Side-chain swaps in an antibody Fv directed at mouse acyl-coenzyme A thioesterase 11

The target was a HotDog ACOT-type domain of mouse acyl-coenzyme A thioesterase 11: NPTEVQMSQLVLPCHTNHRGELSIGQLLKWIDTTACLSAERHAGCPCVTASMDDIYFDHTISVGQVVNIKAKVNRAFNSSMEVGIQVVSEDLCSEKQWSVCKALATFVAHREL

The starting Fv, numbered sequentially along each chain, was: VH: QVQLQESGPGLVKPSETLSLTCTVSGFLVILSFWHWVRQAPGKGLEWLGVIDHLARTYYNTPFTSRLTISVDTSKNQFSLKLSSVTAADTAVYYCARRVRGALLHWGQGTLVTVSS VL: EIVLTQSPDFQSVTPKEKVTITCRASQSVDIFLHWYQQKPDQSPKLLIKHATTLQSGIPSRFSGSGSGTDFTLTINSLEAEDAATYYCQQSATLLYTFGQGTKLEIK

A model of the two together, with the target as the first chain:
Amino acid sequence: NPTEVQMSQLVLPCHTNHRGELSIGQLLKWIDTTACLSAERHAGCPCVTASMDDIYFDHTISVGQVVNIKAKVNRAFNSSMEVGIQVVSEDLCSEKQWSVCKALATFVAHREL
Amino acid sequence: QVQLQESGPGLVKPSETLSLTCTVSGFLVILSFWHWVRQAPGKGLEWLGVIDHLARTYYNTPFTSRLTISVDTSKNQFSLKLSSVTAADTAVYYCARRVRGALLHWGQGTLVTVSS
Amino acid sequence: EIVLTQSPDFQSVTPKEKVTITCRASQSVDIFLHWYQQKPDQSPKLLIKHATTLQSGIPSRFSGSGSGTDFTLTINSLEAEDAATYYCQQSATLLYTFGQGTKLEIK
């Protein structure tokens, strides 16, 4: 899929809340960025987030874990795209992985000429 | 069960700022897009604006200079401020939650009257 | 701005008849067109999403059709409780818009 984007992020203390867990806000920023890149690959122009749906976080994510985000365009319309997102966390020491969430986003091509 | 409830003063004087809060239960405010919609007495629905999951805001064109939508994640609330109000701003104000482009969950609405 | 124009503005109808309400968009909204019902002194209620998908809990006498610029809401056998104002709304752009509304009354 030529629109597929994958990003990996190491969770550092600056990404976490006061309990040492990756903040929801930071994770949402990474998700939005990855999904936007997928939409922009499809559209060939800047895109903006029009919706983000079906977000459920099954696990917390701790410092030292790696967050892997995969996004791809599932459907395209005239000026909008539906992007599917999957988030997996990984503990490099144990090599275990967990599905953290799946989400569905819609992006709108935002072109100023 | 997602529930939204508008709160704020029902009477606002002209030229002052209309301020409303929507309290969200059954869903984290950070995980969705939240809208304000109003309806003047006897008139149709008018979309005002939205705040997204990263606190970015998009406002209907006539309101860009007067409208502020904000979110308070610690209280699980989002808010509307509309400055420099006139009688034309008298309306029932609704808060609503976006699900895949549609406005699925609505508050019950609160009437705000702009009068001396 | 995408303007949504509904037709008719008002319709007085007999129970059990078929009612058709149209919504025309000033430019294509693909399938991102939604229908709402609003009874007096109540919040709008979502009926149809994405042009044709019936929202959970809505009676099957309601249906939607169309794509692009021309959309139709149909009530197959009108019931007295369907007296209300109906709105279409588009979500094809970041700036949502509503149609002006169609008021249905029972004769």

All structures and effects on binding came from computer modelling of the interface, and none was measured.

In round 1, VH Gly101 to Leu and VL Tyr96 to Asn were predicted to bind far better, and both were carried forward. Glycine had made no steady contact, whereas leucine lay against target Ala50, Ser51 and Thr106. These small residues probably left room for a larger nonpolar group. VL position 96 had no persistent target contact before or after, but its contribution could not be separated from that of the leucine.

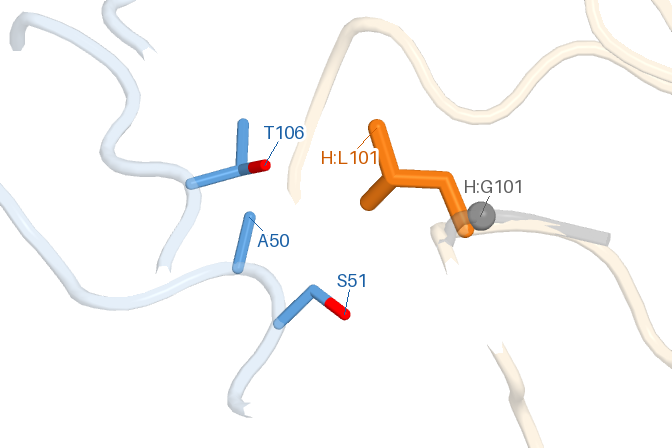
VH Gly101 to Leu beside target Ala50, Ser51 and Thr106, with the old side chain in gray, the new one in orange and target residues in blue. The close-ups each come from a single predicted structure, whose polar contacts are dashed; the discussion ignores those that don't recur across predictions.

Round 2 combined VH Arg98 to Ala, VH Leu101 to Ile and VL Phe32 to Asn, and ranked about level with the best design so far, which was retained. The hydrogen bond from VH Arg98 to the target Ala50 backbone disappeared, and isoleucine reached only target Thr106. VL Asn32 exchanged packing against target Phe77 for a hydrogen bond to Ser80. The losses may have been minor or offset by the new bond.

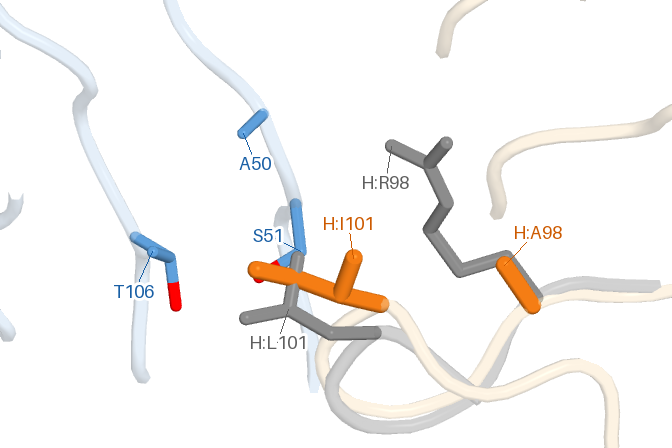
VH Leu101 to Ile and VH Arg98 to Ala, with target Ala50, Ser51 and Thr106.

VL Asp30 to Thr, in round 3, was predicted to bind worse and was dropped. Threonine still touched target Phe77 but lacked the aspartate's hydrogen bond to the target Asn78 backbone. This suggested that the loop rewarded a well-placed hydrogen bond as well as packing.

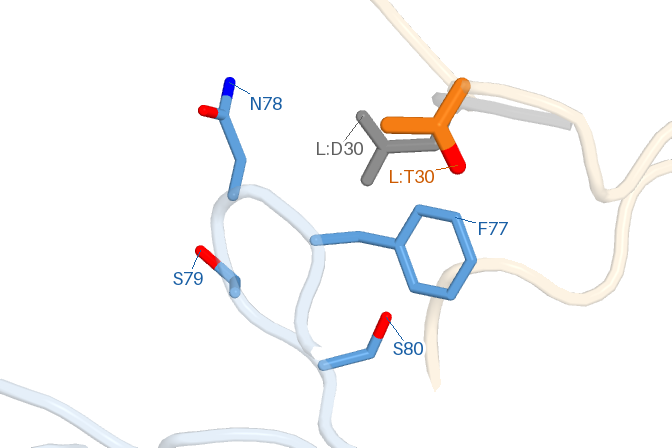
VL Asp30 to Thr, with target Phe77, Asn78, Ser79 and Ser80.

Round 4 paired VH Arg56 to Leu with VH Arg100 to His, which ranked lower and was set aside. VH Leu56 lost the salt bridge to target Asp32 and the hydrogen bond to Thr49. VH His100 stayed on target Asp53, but left Leu104 and replaced the salt bridge to Asp54 with a hydrogen bond. Removing positive charge opposite these acidic residues was a likely cause, although the cost of each swap was unresolved.

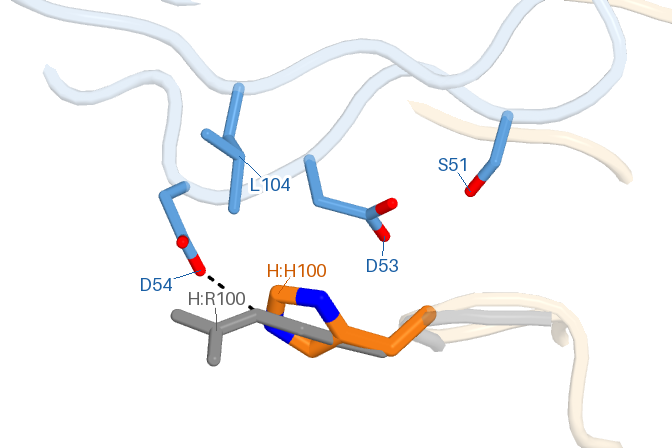
VH Arg100 to His, with target Ser51, Asp53, Asp54 and Leu104.

In round 5, VH Asp52 to Asn, VL Ile31 to Thr and VL Phe32 to Asn were predicted to destabilize the complex greatly, and none was kept. The smaller, polar VL residues gave up most of their predecessors' contact with target Phe77. VH position 52 had no steady target contact in either form, yet VH Arg56 lost its bonds to target Asp32 and Thr49. The VH aspartate may have helped to orient that arginine.

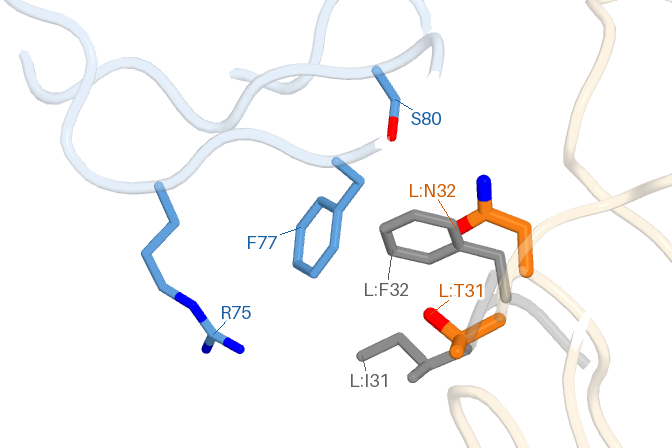
VL Phe32 to Asn and VL Ile31 to Thr, with target Arg75, Phe77 and Ser80.

With VH Phe33 to Gln and VH Arg100 to Gly, round 6 ranked lower and was discarded. The phenyl ring had covered the target strand from Thr49 to Met52, whereas glutamine met only Ser51 and hydrogen-bonded to the Met52 backbone. Glycine preserved the main-chain bond to target Asp53, but had no side chain to pair with Asp54 or rest on Leu104. Either loss could have contributed.

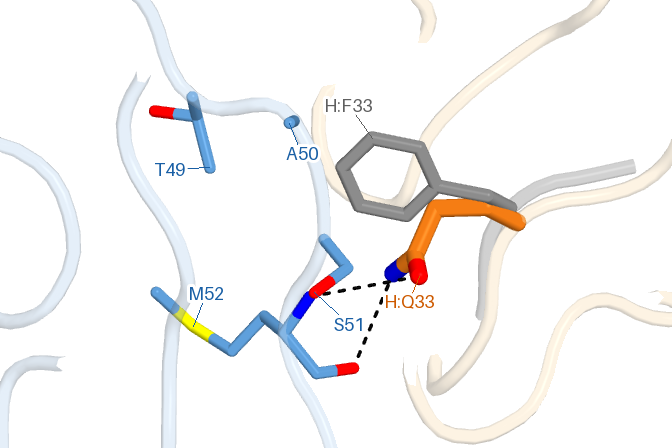
VH Phe33 to Gln, with target Thr49, Ala50, Ser51 and Met52.

Round 7 introduced VH Tyr58 to Met and VL Ala92 to Trp, and the design was predicted to bind far worse. Methionine lost the tyrosine's contact with target Val48. Where alanine had only grazed target Val108, tryptophan reached Phe77 and Asn78. Meanwhile, VH Leu101 parted from target Ala50 and Thr106, and VH Arg100 from target Leu104, so the bulky indole may have disturbed the fit of that VH loop. Neither swap was retained.

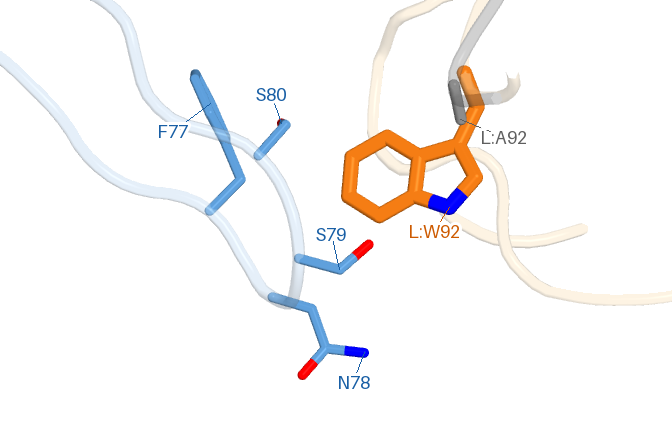
VL Ala92 to Trp, with target Phe77, Asn78, Ser79 and Ser80.

VH Arg98 to Glu and VH Leu101 to Gly, in round 8, were predicted to destabilize the complex and were dropped. Glutamate lacked the hydrogen bond to the target Ala50 backbone, and glycine reduced the leucine's packing to a brush with target Ser51. VH Phe33 also lost part of its footprint. New contacts, including a salt bridge from VH Arg97 to target Asp54, apparently did not compensate.

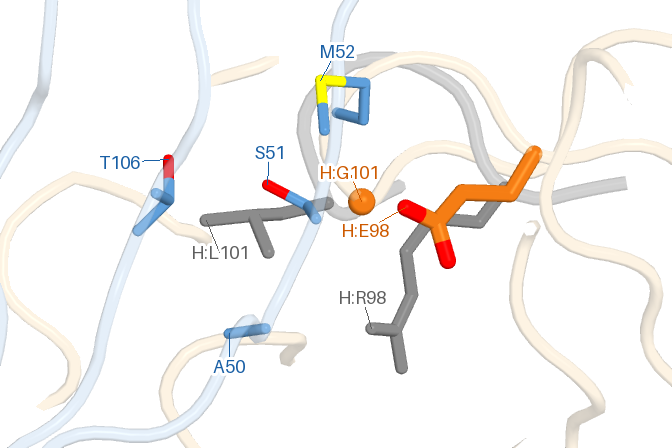
VH Arg98 to Glu and VH Leu101 to Gly, with target Ala50, Ser51, Met52 and Thr106.

In round 9, VH Phe33 to Asn with VL Ala92 to Gly ranked slightly lower and was not adopted. Asparagine replaced the ring's broad contact along the target strand with a hydrogen bond to the Met52 backbone, which may have repaid part of the loss. Glycine, like alanine, only skimmed target Val108.

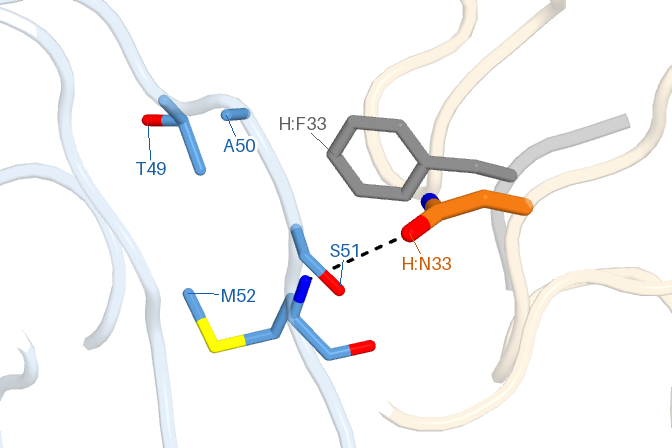
VH Phe33 to Asn, with target Thr49, Ala50, Ser51 and Met52.

Round 10 tested VH Phe33 to His alone, and predicted binding was essentially unchanged. Histidine covered less of the target strand, but touched Ser51 and hydrogen-bonded to the Ala50 backbone. The salt bridge from VH Arg100 also moved from target Asp54 to Glu82. A polar ring thus seemed able to trade some packing for a backbone bond. Phenylalanine stayed in the best design so far.

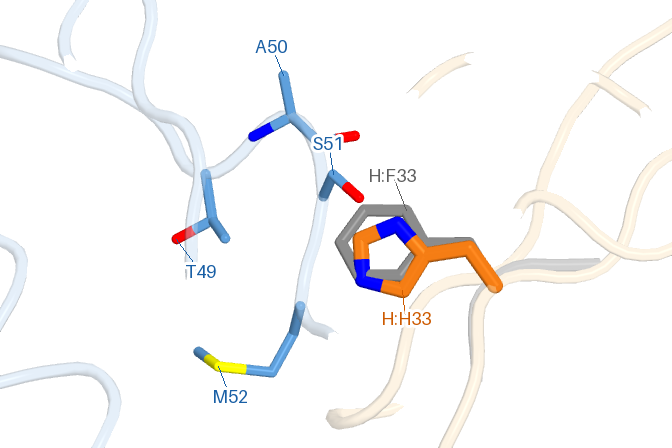
VH Phe33 to His, with target Thr49, Ala50, Ser51 and Met52.

The swaps of round 11, VH Tyr58 to Arg and VL Asp30 to His, were predicted to bind worse and were discarded. Arginine scarcely reached target Val48, on which tyrosine had rested. Histidine touched target Asn78 without the aspartate's hydrogen bond, and both it and VL Ile31 were out of contact with target Phe77. The result was consistent with round 3, although the VH swap could also have been responsible.

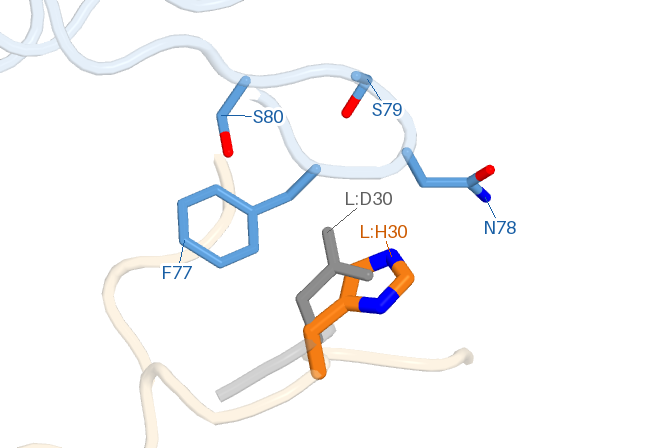
VL Asp30 to His, with target Phe77, Asn78, Ser79 and Ser80.

Round 12 brought together VH His53 to Asn, VH Arg100 to Asn and VL Phe32 to Ile, which ranked far lower and were not kept. The original residues had provided, respectively, a hydrogen bond to target Asp32, a salt bridge to Asp54 and contact with Phe77. The variant could not be placed reliably on the target, so no new contacts were available to explain the result.

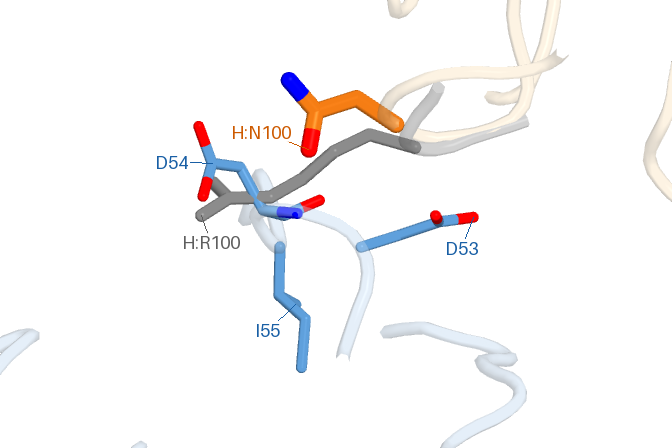
VH Arg100 to Asn, with the old binder laid onto the new pose beside target Asp53, Asp54 and Ile55.

In round 13, VH Arg56 to Lys, VH Tyr58 to Val and VL Leu94 to Tyr were predicted to destabilize the complex strongly, and all were dropped. Despite its charge, lysine reproduced neither of the arginine's bonds to target Asp32 and Thr49, suggesting that the reach and shape of the guanidinium group mattered. Valine lost contact with target Val48. VL Tyr94 kept target Val48 but exchanged Ala50 and Val108 for packing and a hydrogen bond with His110, which did not appear to offset the losses.

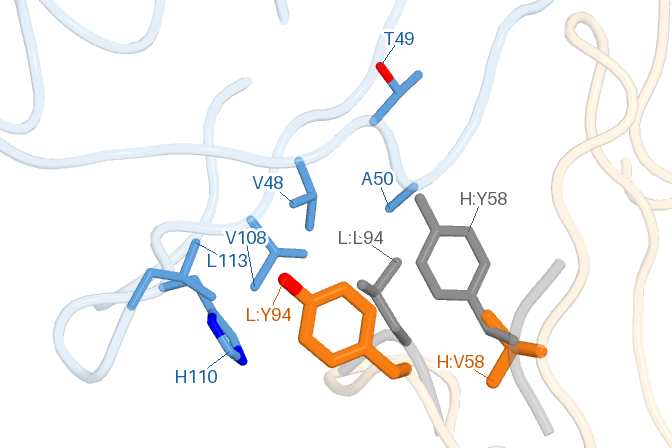
VL Leu94 to Tyr and VH Tyr58 to Val, with target Val48, Ala50, Val108 and His110.

VH His53 to Phe, in round 14, left the ranking about the same, and histidine was retained. Both rings lay against target Leu28 and Met52. Phenylalanine lost target Thr49 and touched Asp32 without hydrogen-bonding to it, which implied that a ring filling this space could do without the bond.

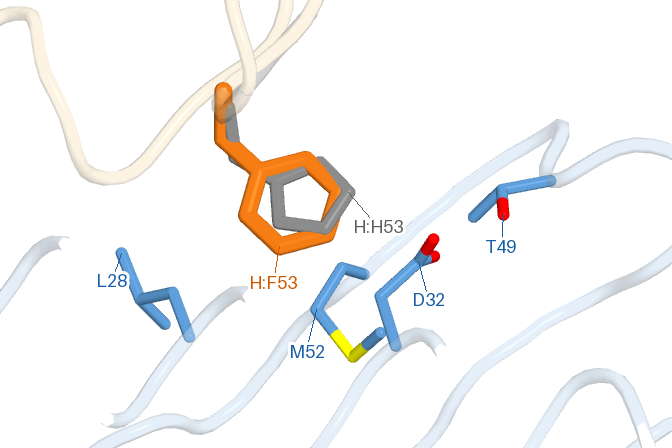
VH His53 to Phe, with target Leu28, Asp32, Thr49 and Met52.

Round 15 tested VL Ala92 to Ser, which had no appreciable effect on predicted binding and left the best design so far in place. Both residues made only glancing contact with target Val108. The added hydroxyl found no target partner, and the contacts that shifted elsewhere seemed to have little net effect.

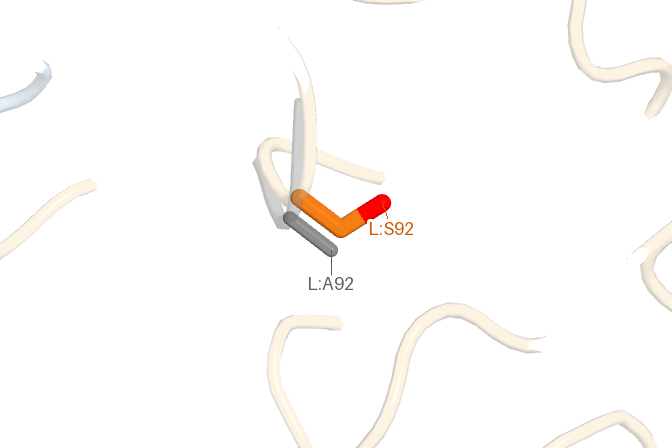
VL Ala92 to Ser, with no target residue close enough to be drawn.

In round 16, VL Phe32 to His was predicted to bind slightly better and was carried forward. Histidine preserved the contact with target Phe77 while also touching and hydrogen-bonding to Ser80. The imidazole probably suited this loop because it combined the packing of phenylalanine with the polar contact seen for asparagine in round 2.

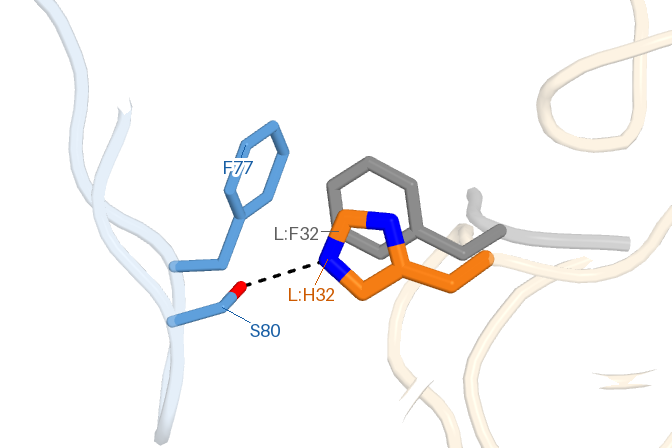
VL Phe32 to His, with target Phe77 and Ser80.

Round 17 combined VH Arg98 to Gly, VL Gln55 to Glu and VL Ala92 to Ser, which ranked higher than the best design so far and were all kept. Glycine gave up the hydrogen bond to the target Ala50 backbone and only brushed Asp53. VL position 55 had no steady target contact in either form, and VL Ser92, neutral alone in round 15, again just grazed target Val108. The contacts did not explain the gain, although altered loop flexibility or charge might have contributed.

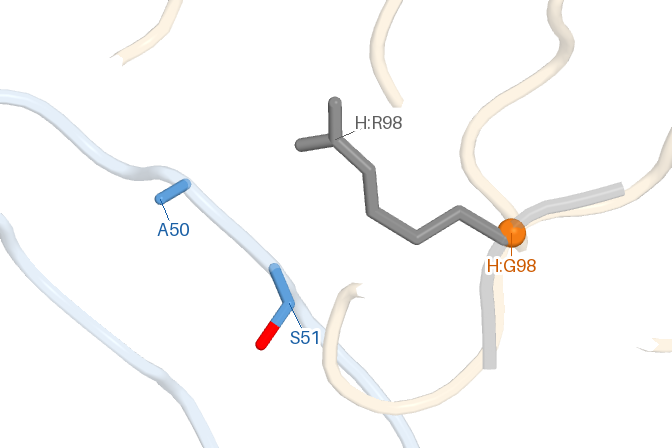
VH Arg98 to Gly, with target Ala50 and Ser51.

The design from round 17 was the best overall, with a confidently modelled interface, and was predicted to bind far better than the starting Fv. It carried Arg98 to Gly and Gly101 to Leu in VH, and Phe32 to His, Gln55 to Glu, Ala92 to Ser and Tyr96 to Asn in VL: VH: QVQLQESGPGLVKPSETLSLTCTVSGFLVILSFWHWVRQAPGKGLEWLGVIDHLARTYYNTPFTSRLTISVDTSKNQFSLKLSSVTAADTAVYYCARGVRLALLHWGQGTLVTVSS VL: EIVLTQSPDFQSVTPKEKVTITCRASQSVDIHLHWYQQKPDQSPKLLIKHATTLESGIPSRFSGSGSGTDFTLTINSLEAEDAATYYCQQSSTLLNTFGQGTKLEIK

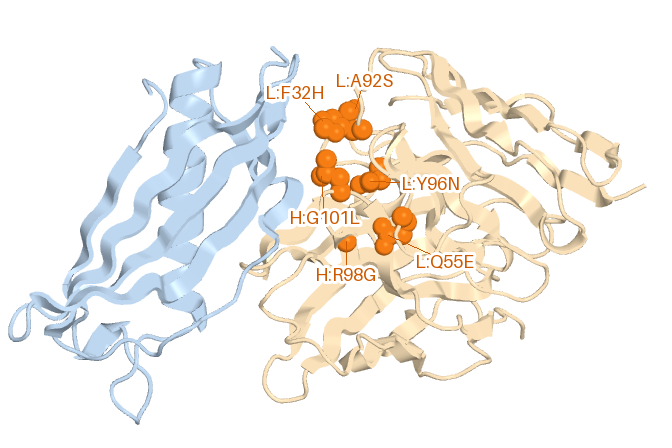
The whole final complex, with the target in pale blue, the binder in pale orange and side chains that differ from the start as orange spheres.

Overall, the predictions favored nonpolar and aromatic coverage of the target strand from Val48 to Met52, supplied by VH Phe33, VH Tyr58, VH Leu101 and VL Leu94, with histidine an equal alternative at VH position 33. The target helix around Leu28 was met by aliphatic VH Ile30, Leu31 and Leu54 and by a ring, histidine or phenylalanine, at VH position 53. Arginines at VH positions 56 and 100 were favored opposite target Asp32 and Asp54. The target loop from Phe77 to Ser80 was best served by mixed packing and hydrogen bonding from VL Asp30, Ile31 and His32.

The predictions disfavored threonine at VL position 30. They also disfavored designs that replaced VH Arg56, Tyr58 or Arg100, returned VH position 101 to glycine, put amides at VH position 33, made both VL positions 31 and 32 small and polar, or placed large rings at VL positions 92 or 94. Those swaps were only tested in combination, so their individual costs remained uncertain. Added contacts were generally not rewarded when they came at the expense of strand packing or the salt bridges.